Interviewer: The starting design is a nanobody against a DUF4878 domain-containing protein from Bacteroidota.

Target: MKRTFILSLSLLMILACNDASSGYAKAEDAEEAGREFIRASLDGDYDKAKFFLYEDTTNTNLTLLDRWKRDYNSLSEEDKVGYKNASITALNILPVNDSIVNYTYTNTFKQKDTTTLKIVQIRGEWLVDFKDLH

Nanobody: DVQLVESGGGVVQPGGSLRLSCVASGYTGNIAGMGWYRQAPGKEREKVAHITSSGGTIYADSAKGRFTISRDESKNTVYLQMNSLRPEDTAAYYCRAILFVFLVSYWGQGTLVTVSS

Predicted complex (target, then binder):
């Protein structure tokens, strides 16, 4: 049976699209940027979260991400496992303009409240403006 | 852990004013933003106002022009000034703090606001 050869070609094409220096692919839209950033945050994956972070000229977002990493490292293993197993539910992905999208979501661990991320487009790349979450 | 304690609720006549306070204690350096939510009997909890770490403010349509959120960083306290109160503002009011870690929230125990003649 000859179906095994198809998987090899698909895997090669995926690897060719990735940024080899970071190992992450740029988000194709605001939904992907938001989802990937939230997943990184739930997983404690600083490098991935930073990849999707808008680094503003005042370094405010990077400073806040560094504080997030310190606080993540202080969590109990039980809480870390709970967040890693949490699902993300996008509730509303609302364009504000051509360069700004509000991504409203909830997750399945500890509470059902909603959070809104501001996603910005910079030179065709969608990134999370972390300081404006609400 | 962050702990949030609300105060300033009470009974007031229509057209009156109240100022709610929420004091944050514990490890407060991780707070990304703070806000106020309310829940009337038989209704879902709804956002009223929020203030971000950069000082930006966001209001529900029902609150715009009547309510003002503000922050006293020296006291780790957020306020909700509520003016021109109406019977439909009657609810339990909850303070919310969003933490940068996991993008999750802590909630206060709530303070009751009753607007009736």
């Amino acid at each position: 049976m000859k179906r095994t050869f198809i998987l090899s070609l698909s895997l090669l094409m995926i690897l060719a699209c990735n940024d080899a220096s970071s190992g992450y692919a740029k988000a194709e839209d605001a939904e992907e940027a938001g989802r990937e950033f939230i997943r990184a945050s739930l997983d404690g994956d600083y490098d991935k979260a930073k990849f999707f972070l808008y680094e503003d000229t005042t370094n405010t977002n990077l400073t806040l991400l560094d504080r997030w990493k310190r606080d993540y490292n202080s969590l109990s293993e039980e809480d870390k496992v709970g967040y890693k197993n949490a699902s993300i539910t996008a509730l509303n992905i609302l364009p504000v303009n051509d360069s700004i999208v509000n991504y409203t979501y909830t997750n399945t661990f500890k509470q059902k409240d909603t959070t809104t991320l501001k996603i910005v487009q910079i030179r065709g790349e969608w990134l999370v403006d972390f300081k404006d979450l609400h | 852990d962050v702990q949030l304690v609300e105060s300033g609720g009470g009974v007031v006549q229509p057209g009156g004013s109240l100022r709610l306070s929420c004091v944050a204690s514990g490890y407060t350096g991780n707070i990304a933003g703070m806000g106020w939510y309310r829940q009337a009997p038989g209704k879902e909890r709804e956002k009223v106002a929020h203030i971000t770490s950069s000082g930006g403010t966001i209001y529900a349509d029902s609150a715009k022009g009547r309510f003002t959120i503000s922050r006293d960083e020296s006291k780790n306290t957020v306020y909700l000034q509520m003016n021109s109160l109406r019977p439909e503002d009657t609810a339990a009011y909850y303070c919310r703090a969003i933490l940068f870690v996991f993008l999750v929230s802590y909630w206060g125990q709530g303070t009751l606001v009753t607007v009736s003649s």

How does it sit?

Designer: All structures and outcomes here are computed, not measured. Numbering runs sequentially along each chain, without an antibody scheme. The binder's CDR3 lays residues 100 to 103 against a largely hydrophobic target surface that includes Trp68, Tyr72, Phe130 and Leu133. CDR1 hydrogen-bonds to the target's Asp71, and CDR2 meets its C-terminal tail.

Interviewer: What does phenylalanine 102 to glycine do?

Designer: The binder's Phe102 rests against the target's Ser41, Leu42, Tyr72, Leu75 and Tyr83. The mutant scores above the start and becomes the working design. Glycine only grazes Leu42, Tyr83 and Asn107, while the binder's Asn30 gains a backbone hydrogen bond to Asp71. Glycine's flexibility may help the loop settle.

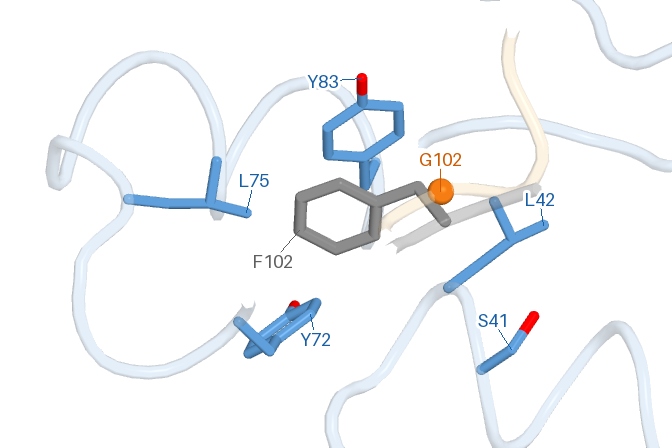
Phenylalanine 102 to glycine near the target's Leu42, Tyr72 and Tyr83, with the old side chain gray, the new residue orange and the target blue. The close-ups each come from a single predicted structure, whose polar contacts are dashed; some don't hold up in repeat predictions, and the text doesn't count them.

Interviewer: And serine 53 to alanine with phenylalanine 100 to alanine?

Designer: Ser53 now only brushes the target's Leu64 and Lys131, while Phe100 lies against Leu64, Trp68 and Phe130. The pair scores above the working design, so both carry forward. Ala53 forms a backbone-to-backbone hydrogen bond with Lys131, Ala100 keeps Trp68, and the binder's Tyr106 picks up Lys110. Neither substitution can be credited alone.

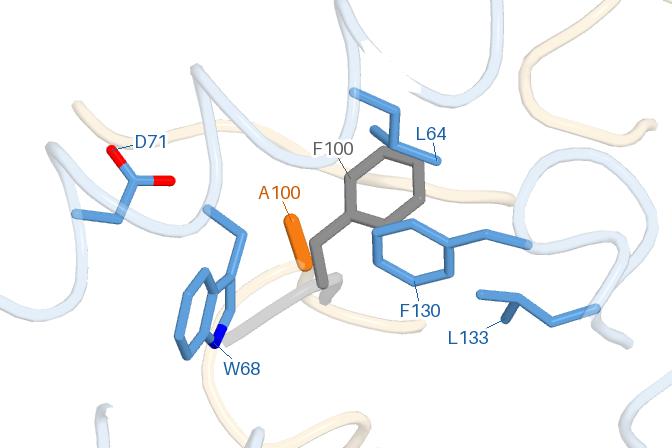
Phenylalanine 100 to alanine, with the target's Leu64, Trp68 and Phe130.

Interviewer: What about arginine 96 to glycine?

Designer: Arg96 hydrogen-bonds to the backbone of the target's Thr114. This mutant scores below the working design. Glycine makes no lasting contact, the pose shifts, and the binder's Asn30 loses its hydrogen bonds to Asp71. The long arginine probably anchors the orientation.

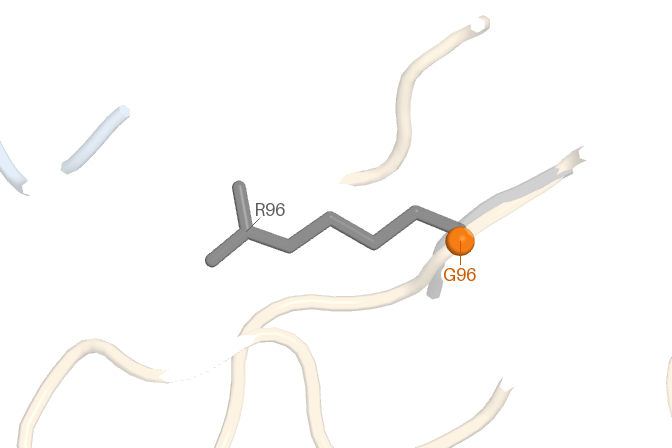
Arginine 96 to glycine, with the old binder laid onto the new pose and no target residue close enough to draw.

Interviewer: Suppose we combine alanine 100 to aspartate and glycine 102 to asparagine.

Designer: Ala100 touches the target's Trp68, and Gly102 skims Leu42, Trp68, Tyr83 and Asn107. Together the substitutions score below the working design. The pose moves, Asn102 makes only glancing contacts, and Asp100 sits near the target's Asp71. Charge repulsion is plausible, though either change could be responsible.

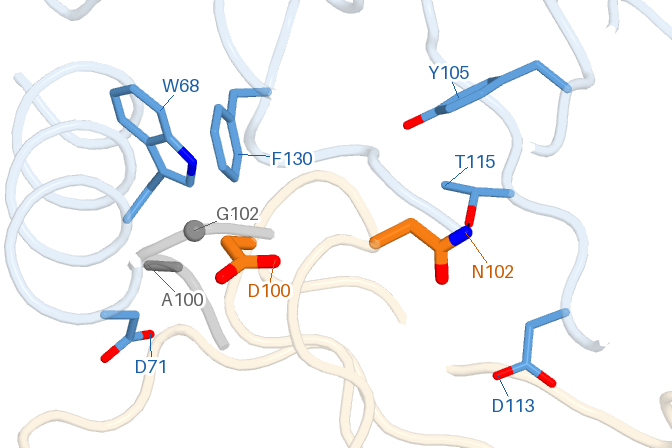
Alanine 100 to aspartate and glycine 102 to asparagine near the target's Trp68, Asp71 and Tyr105, with the old binder laid onto the new pose.

Interviewer: How about glycine 29 to serine with serine 105 to alanine?

Designer: Gly29 grazes the target's Asp71, and Ser105 hydrogen-bonds to Asp113. The result scores below the working design. Ser29 brushes Arg67, and Ala105 meets Asp113 through packing and a backbone hydrogen bond. The binder's Asn30 loses Arg67 and its backbone bond to Asp71, so CDR1 may be disturbed, but the two effects can't be separated.

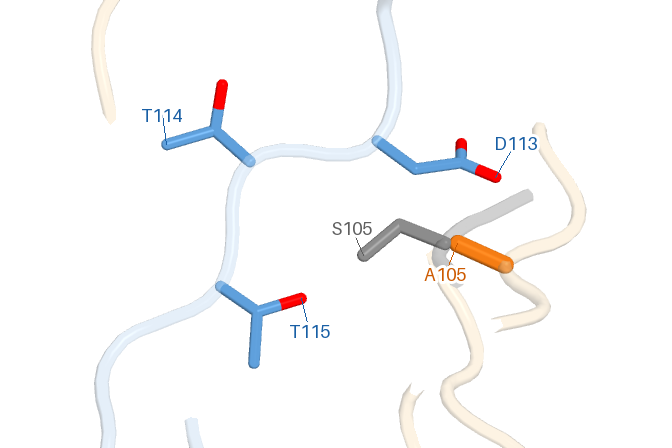
Serine 105 to alanine beside the target's Asp113, Thr114 and Thr115.

Interviewer: What happens with alanine 53 to glutamate?

Designer: Ala53 has that backbone bond to the target's Lys131. Glutamate scores below it. The new residue touches Leu64 and forms a salt bridge with Arg67, but the backbone bond goes, and the binder's Lys75 ends up near Arg67 too. Those costs may outweigh the salt bridge.

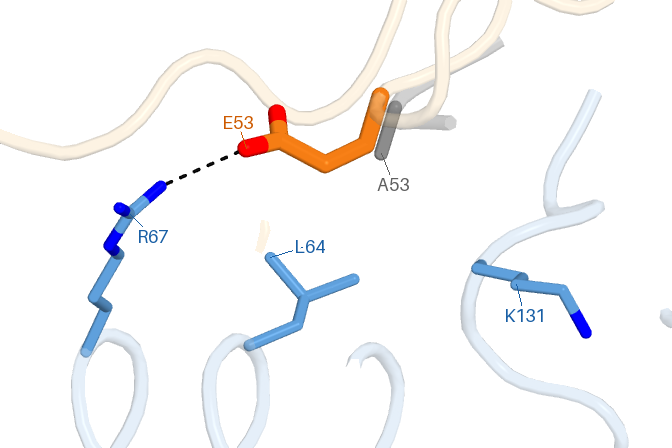
Alanine 53 to glutamate, with the target's Leu64, Arg67 and Lys131.

Interviewer: And threonine 52 to arginine?

Designer: Thr52 leans on the target's Asp132. The mutant scores about level with the working design, which stays. Arginine keeps that contact and hydrogen-bonds to Asp132's backbone. An extra bond may add little where water competes for it.

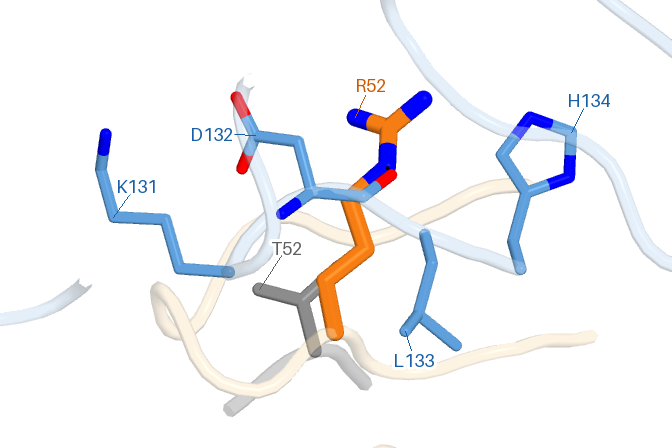
Threonine 52 to arginine beside the target's Lys131 to His134.

Interviewer: What does isoleucine 98 to threonine do?

Designer: Ile98 nestles against the target's Leu133 and His134. Threonine scores far below it. The smaller, more polar side chain keeps Leu133 but lets go of His134, and the binder's Ala32 loses Leu133. The target's tail seems to need nonpolar bulk here.

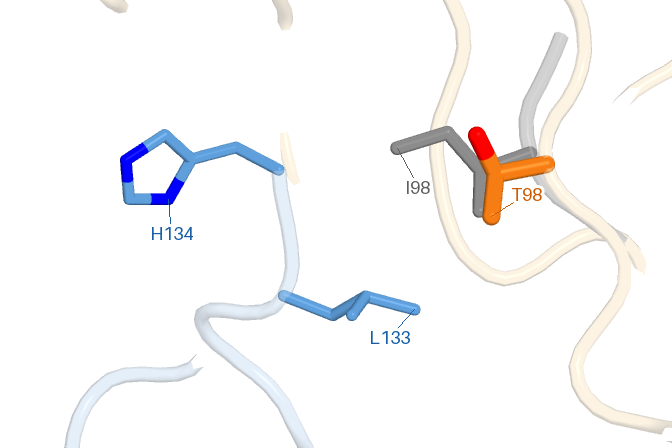
Isoleucine 98 to threonine, with the target's Leu133 and His134.

Interviewer: What if alanine 53 to glutamate comes with arginine 96 to serine?

Designer: The original residues bond to the target's backbone at Lys131 and Thr114, respectively. This combination scores far below the working design. Glu53 again pairs with Arg67, while Ser96 finds no steady partner. The drop exceeds that of glutamate alone, suggesting that losing Arg96 adds to the cost.

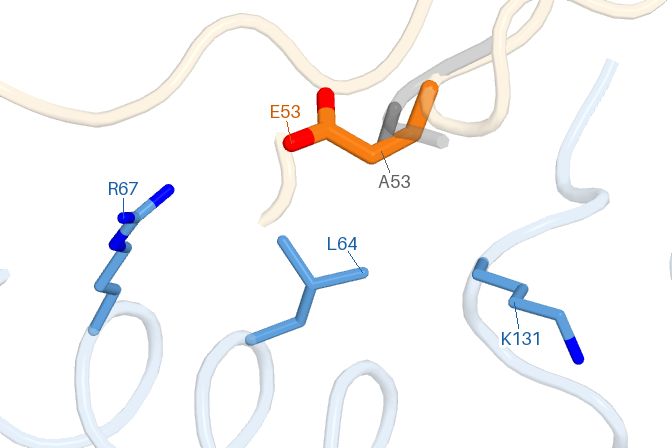
Alanine 53 to glutamate near the target's Leu64, Arg67 and Lys131.

Interviewer: And serine 54 to glutamate?

Designer: Ser54 lies against the target's Lys131. The substitution scores below the working design. Glutamate still touches the lysine but forms no salt bridge, and the binder's Asn30 loses a hydrogen bond and packing with Asp71. The larger side chain may nudge the neighbouring loop.

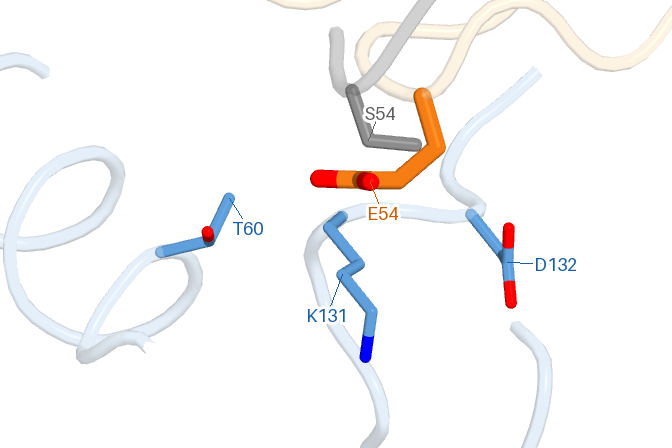
Serine 54 to glutamate, with the target's Thr60, Lys131 and Asp132.

Interviewer: How does arginine 96 to lysine fare?

Designer: Arg96 supplies the hydrogen bond to the target's Thr114 backbone. Lysine scores below it and hardly reaches Thr114. Positive charge alone seems insufficient, so the reach and bonding geometry of arginine's guanidinium group probably matter.

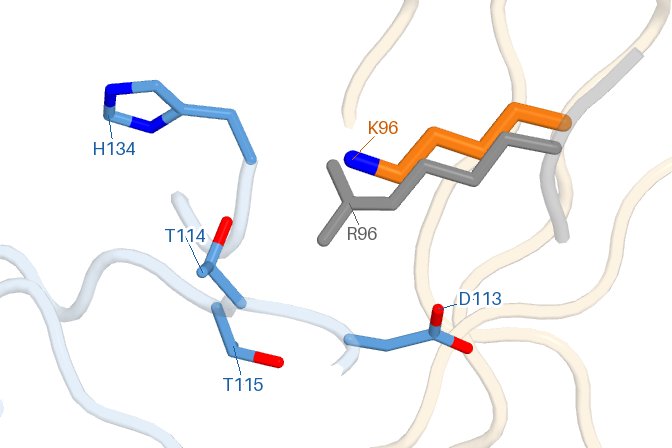
Arginine 96 to lysine near the target's Asp113, Thr114 and His134.

Interviewer: What about tyrosine 106 to asparagine?

Designer: The binder's Tyr106 rests on the target's Lys110. With asparagine, the design scores below the working one. Asn106 holds no steady contact, and the binder's Val101 loses Trp68. A broad ring likely suits lysine's long side chain better than a short amide does.

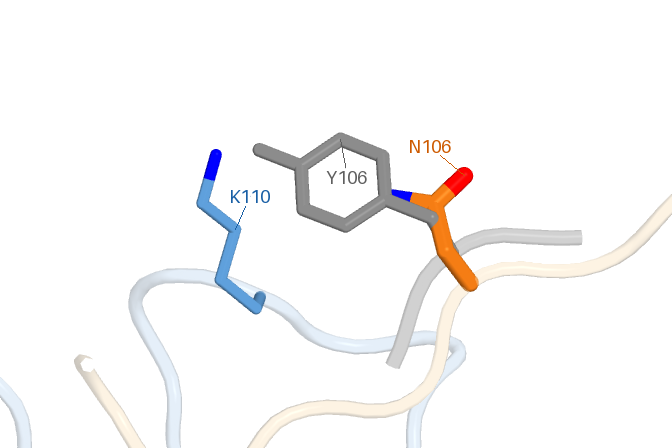
Tyrosine 106 to asparagine beside the target's Lys110.

Interviewer: And alanine 100 to leucine?

Designer: Ala100 packs only against the target's Trp68. This mutant scores far above the working design and takes its place. Leucine reaches Arg67, Trp68 and Phe130, although the binder's His50 loses a hydrogen bond to Leu133's backbone. Leucine probably fills hydrophobic space that alanine leaves open, and may fit more easily than the original rigid ring.

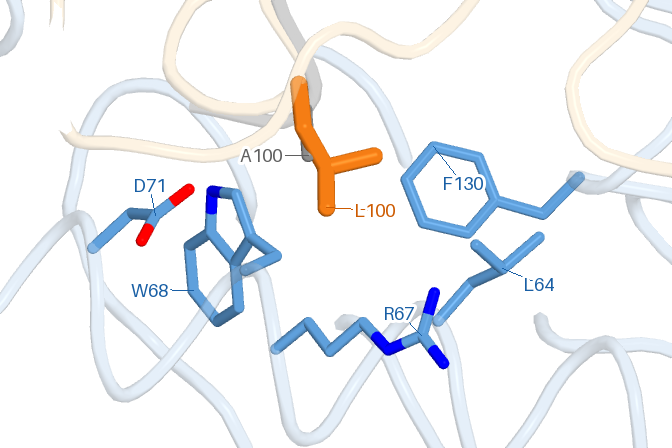
Alanine 100 to leucine among the target's Arg67, Trp68 and Phe130.

Interviewer: What comes of serine 105 to arginine?

Designer: In this design, Ser105 lightly touches the target's Lys110 and residues 113 to 115. Arginine scores far below it. It packs along Asp113 to Thr115 and hydrogen-bonds to Thr114, but elsewhere the binder's Ser54 loses its bond to Asp132, Val101 loses Trp68, and Tyr106 loses Lys110. Its bulk may displace better contacts.

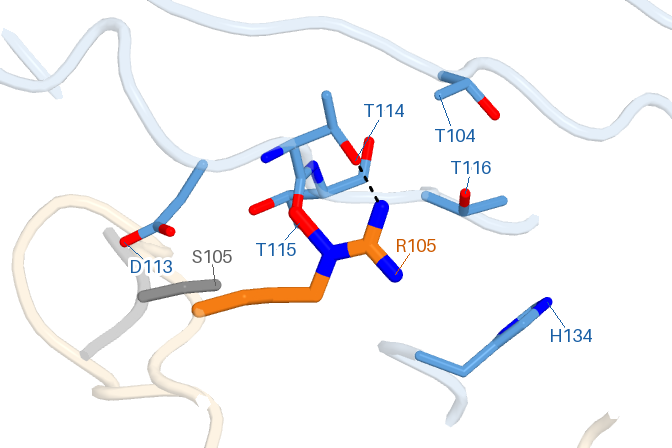
Serine 105 to arginine against the target's Asp113, Thr114 and Thr115.

Interviewer: And leucine 103 to phenylalanine?

Designer: Leu103 touches the target's Phe130 and makes a backbone hydrogen bond to Thr115. The two versions score about the same, so leucine stays. The ring keeps both interactions and also reaches Phe37, Ser41 and Leu133, while the binder's Tyr106 loses Lys110. Gains and losses may cancel.

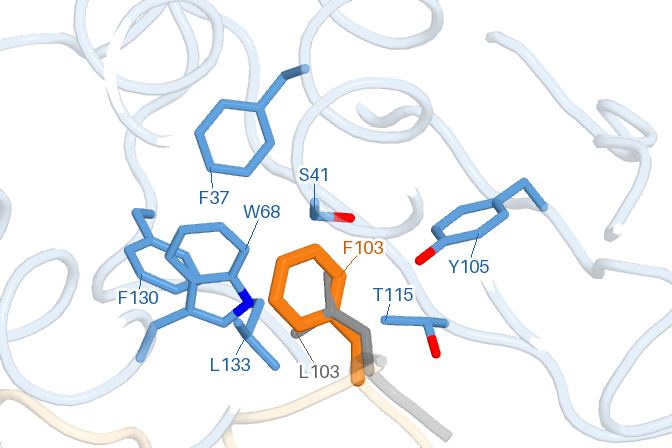
Leucine 103 to phenylalanine, with the target's Phe37, Thr115, Phe130 and Leu133.

Interviewer: What does glycine 29 to valine do?

Designer: Gly29 sits in glancing contact with the target's Asp71. The mutant scores below the working design. Valine presses against Asp71, and the binder's Leu100 gains Leu64 while Tyr106 loses Lys110. These contacts don't clearly explain the drop, though CDR1 may need glycine's backbone freedom.

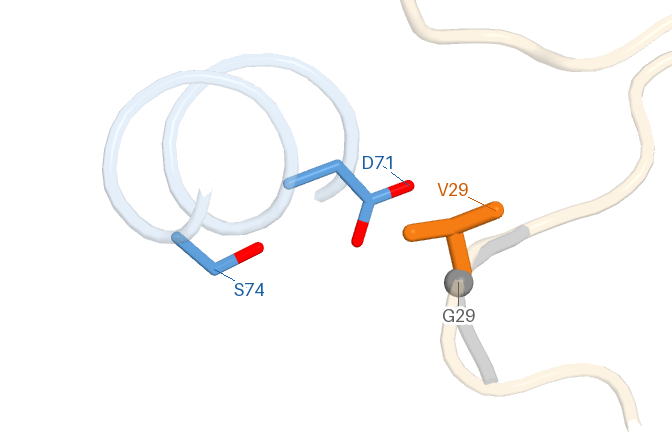
Glycine 29 to valine near the target's Asp71 and Ser74.

Interviewer: Which design is best overall?

Designer: The one carrying serine 53 to alanine, phenylalanine 100 to leucine and phenylalanine 102 to glycine. It scores far above the start, and its interface is confidently predicted.

Final design: DVQLVESGGGVVQPGGSLRLSCVASGYTGNIAGMGWYRQAPGKEREKVAHITASGGTIYADSAKGRFTISRDESKNTVYLQMNSLRPEDTAAYYCRAILLVGLVSYWGQGTLVTVSS

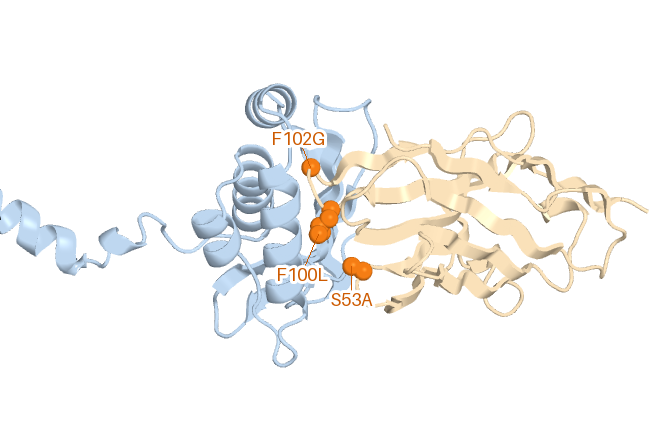
The final complex, with the target pale blue, the binder pale orange and the side chains that differ from the start as orange spheres.

Interviewer: So what does this target want from a binder?

Designer: The predictions favor aliphatic side chains in CDR3: Ile98 against the target's Leu133 and His134, and Leu100 against Arg67, Trp68 and Phe130. Val101, never varied, covers Trp68 to Leu75. Position 102 does best as glycine, while 103 accepts leucine or phenylalanine.

Around that core, they favor Arg96 bonding to the target's Thr114 backbone and Tyr106 on Lys110, with the unvaried Asn30 holding Asp71. Small residues suit binder positions 29, 53, 54 and 105. They disfavor glutamate at 53 or 54, threonine at 98, arginine at 105 and probably negative charge at 100. A new local contact doesn't reliably improve predicted binding, especially when others are lost to accommodate it.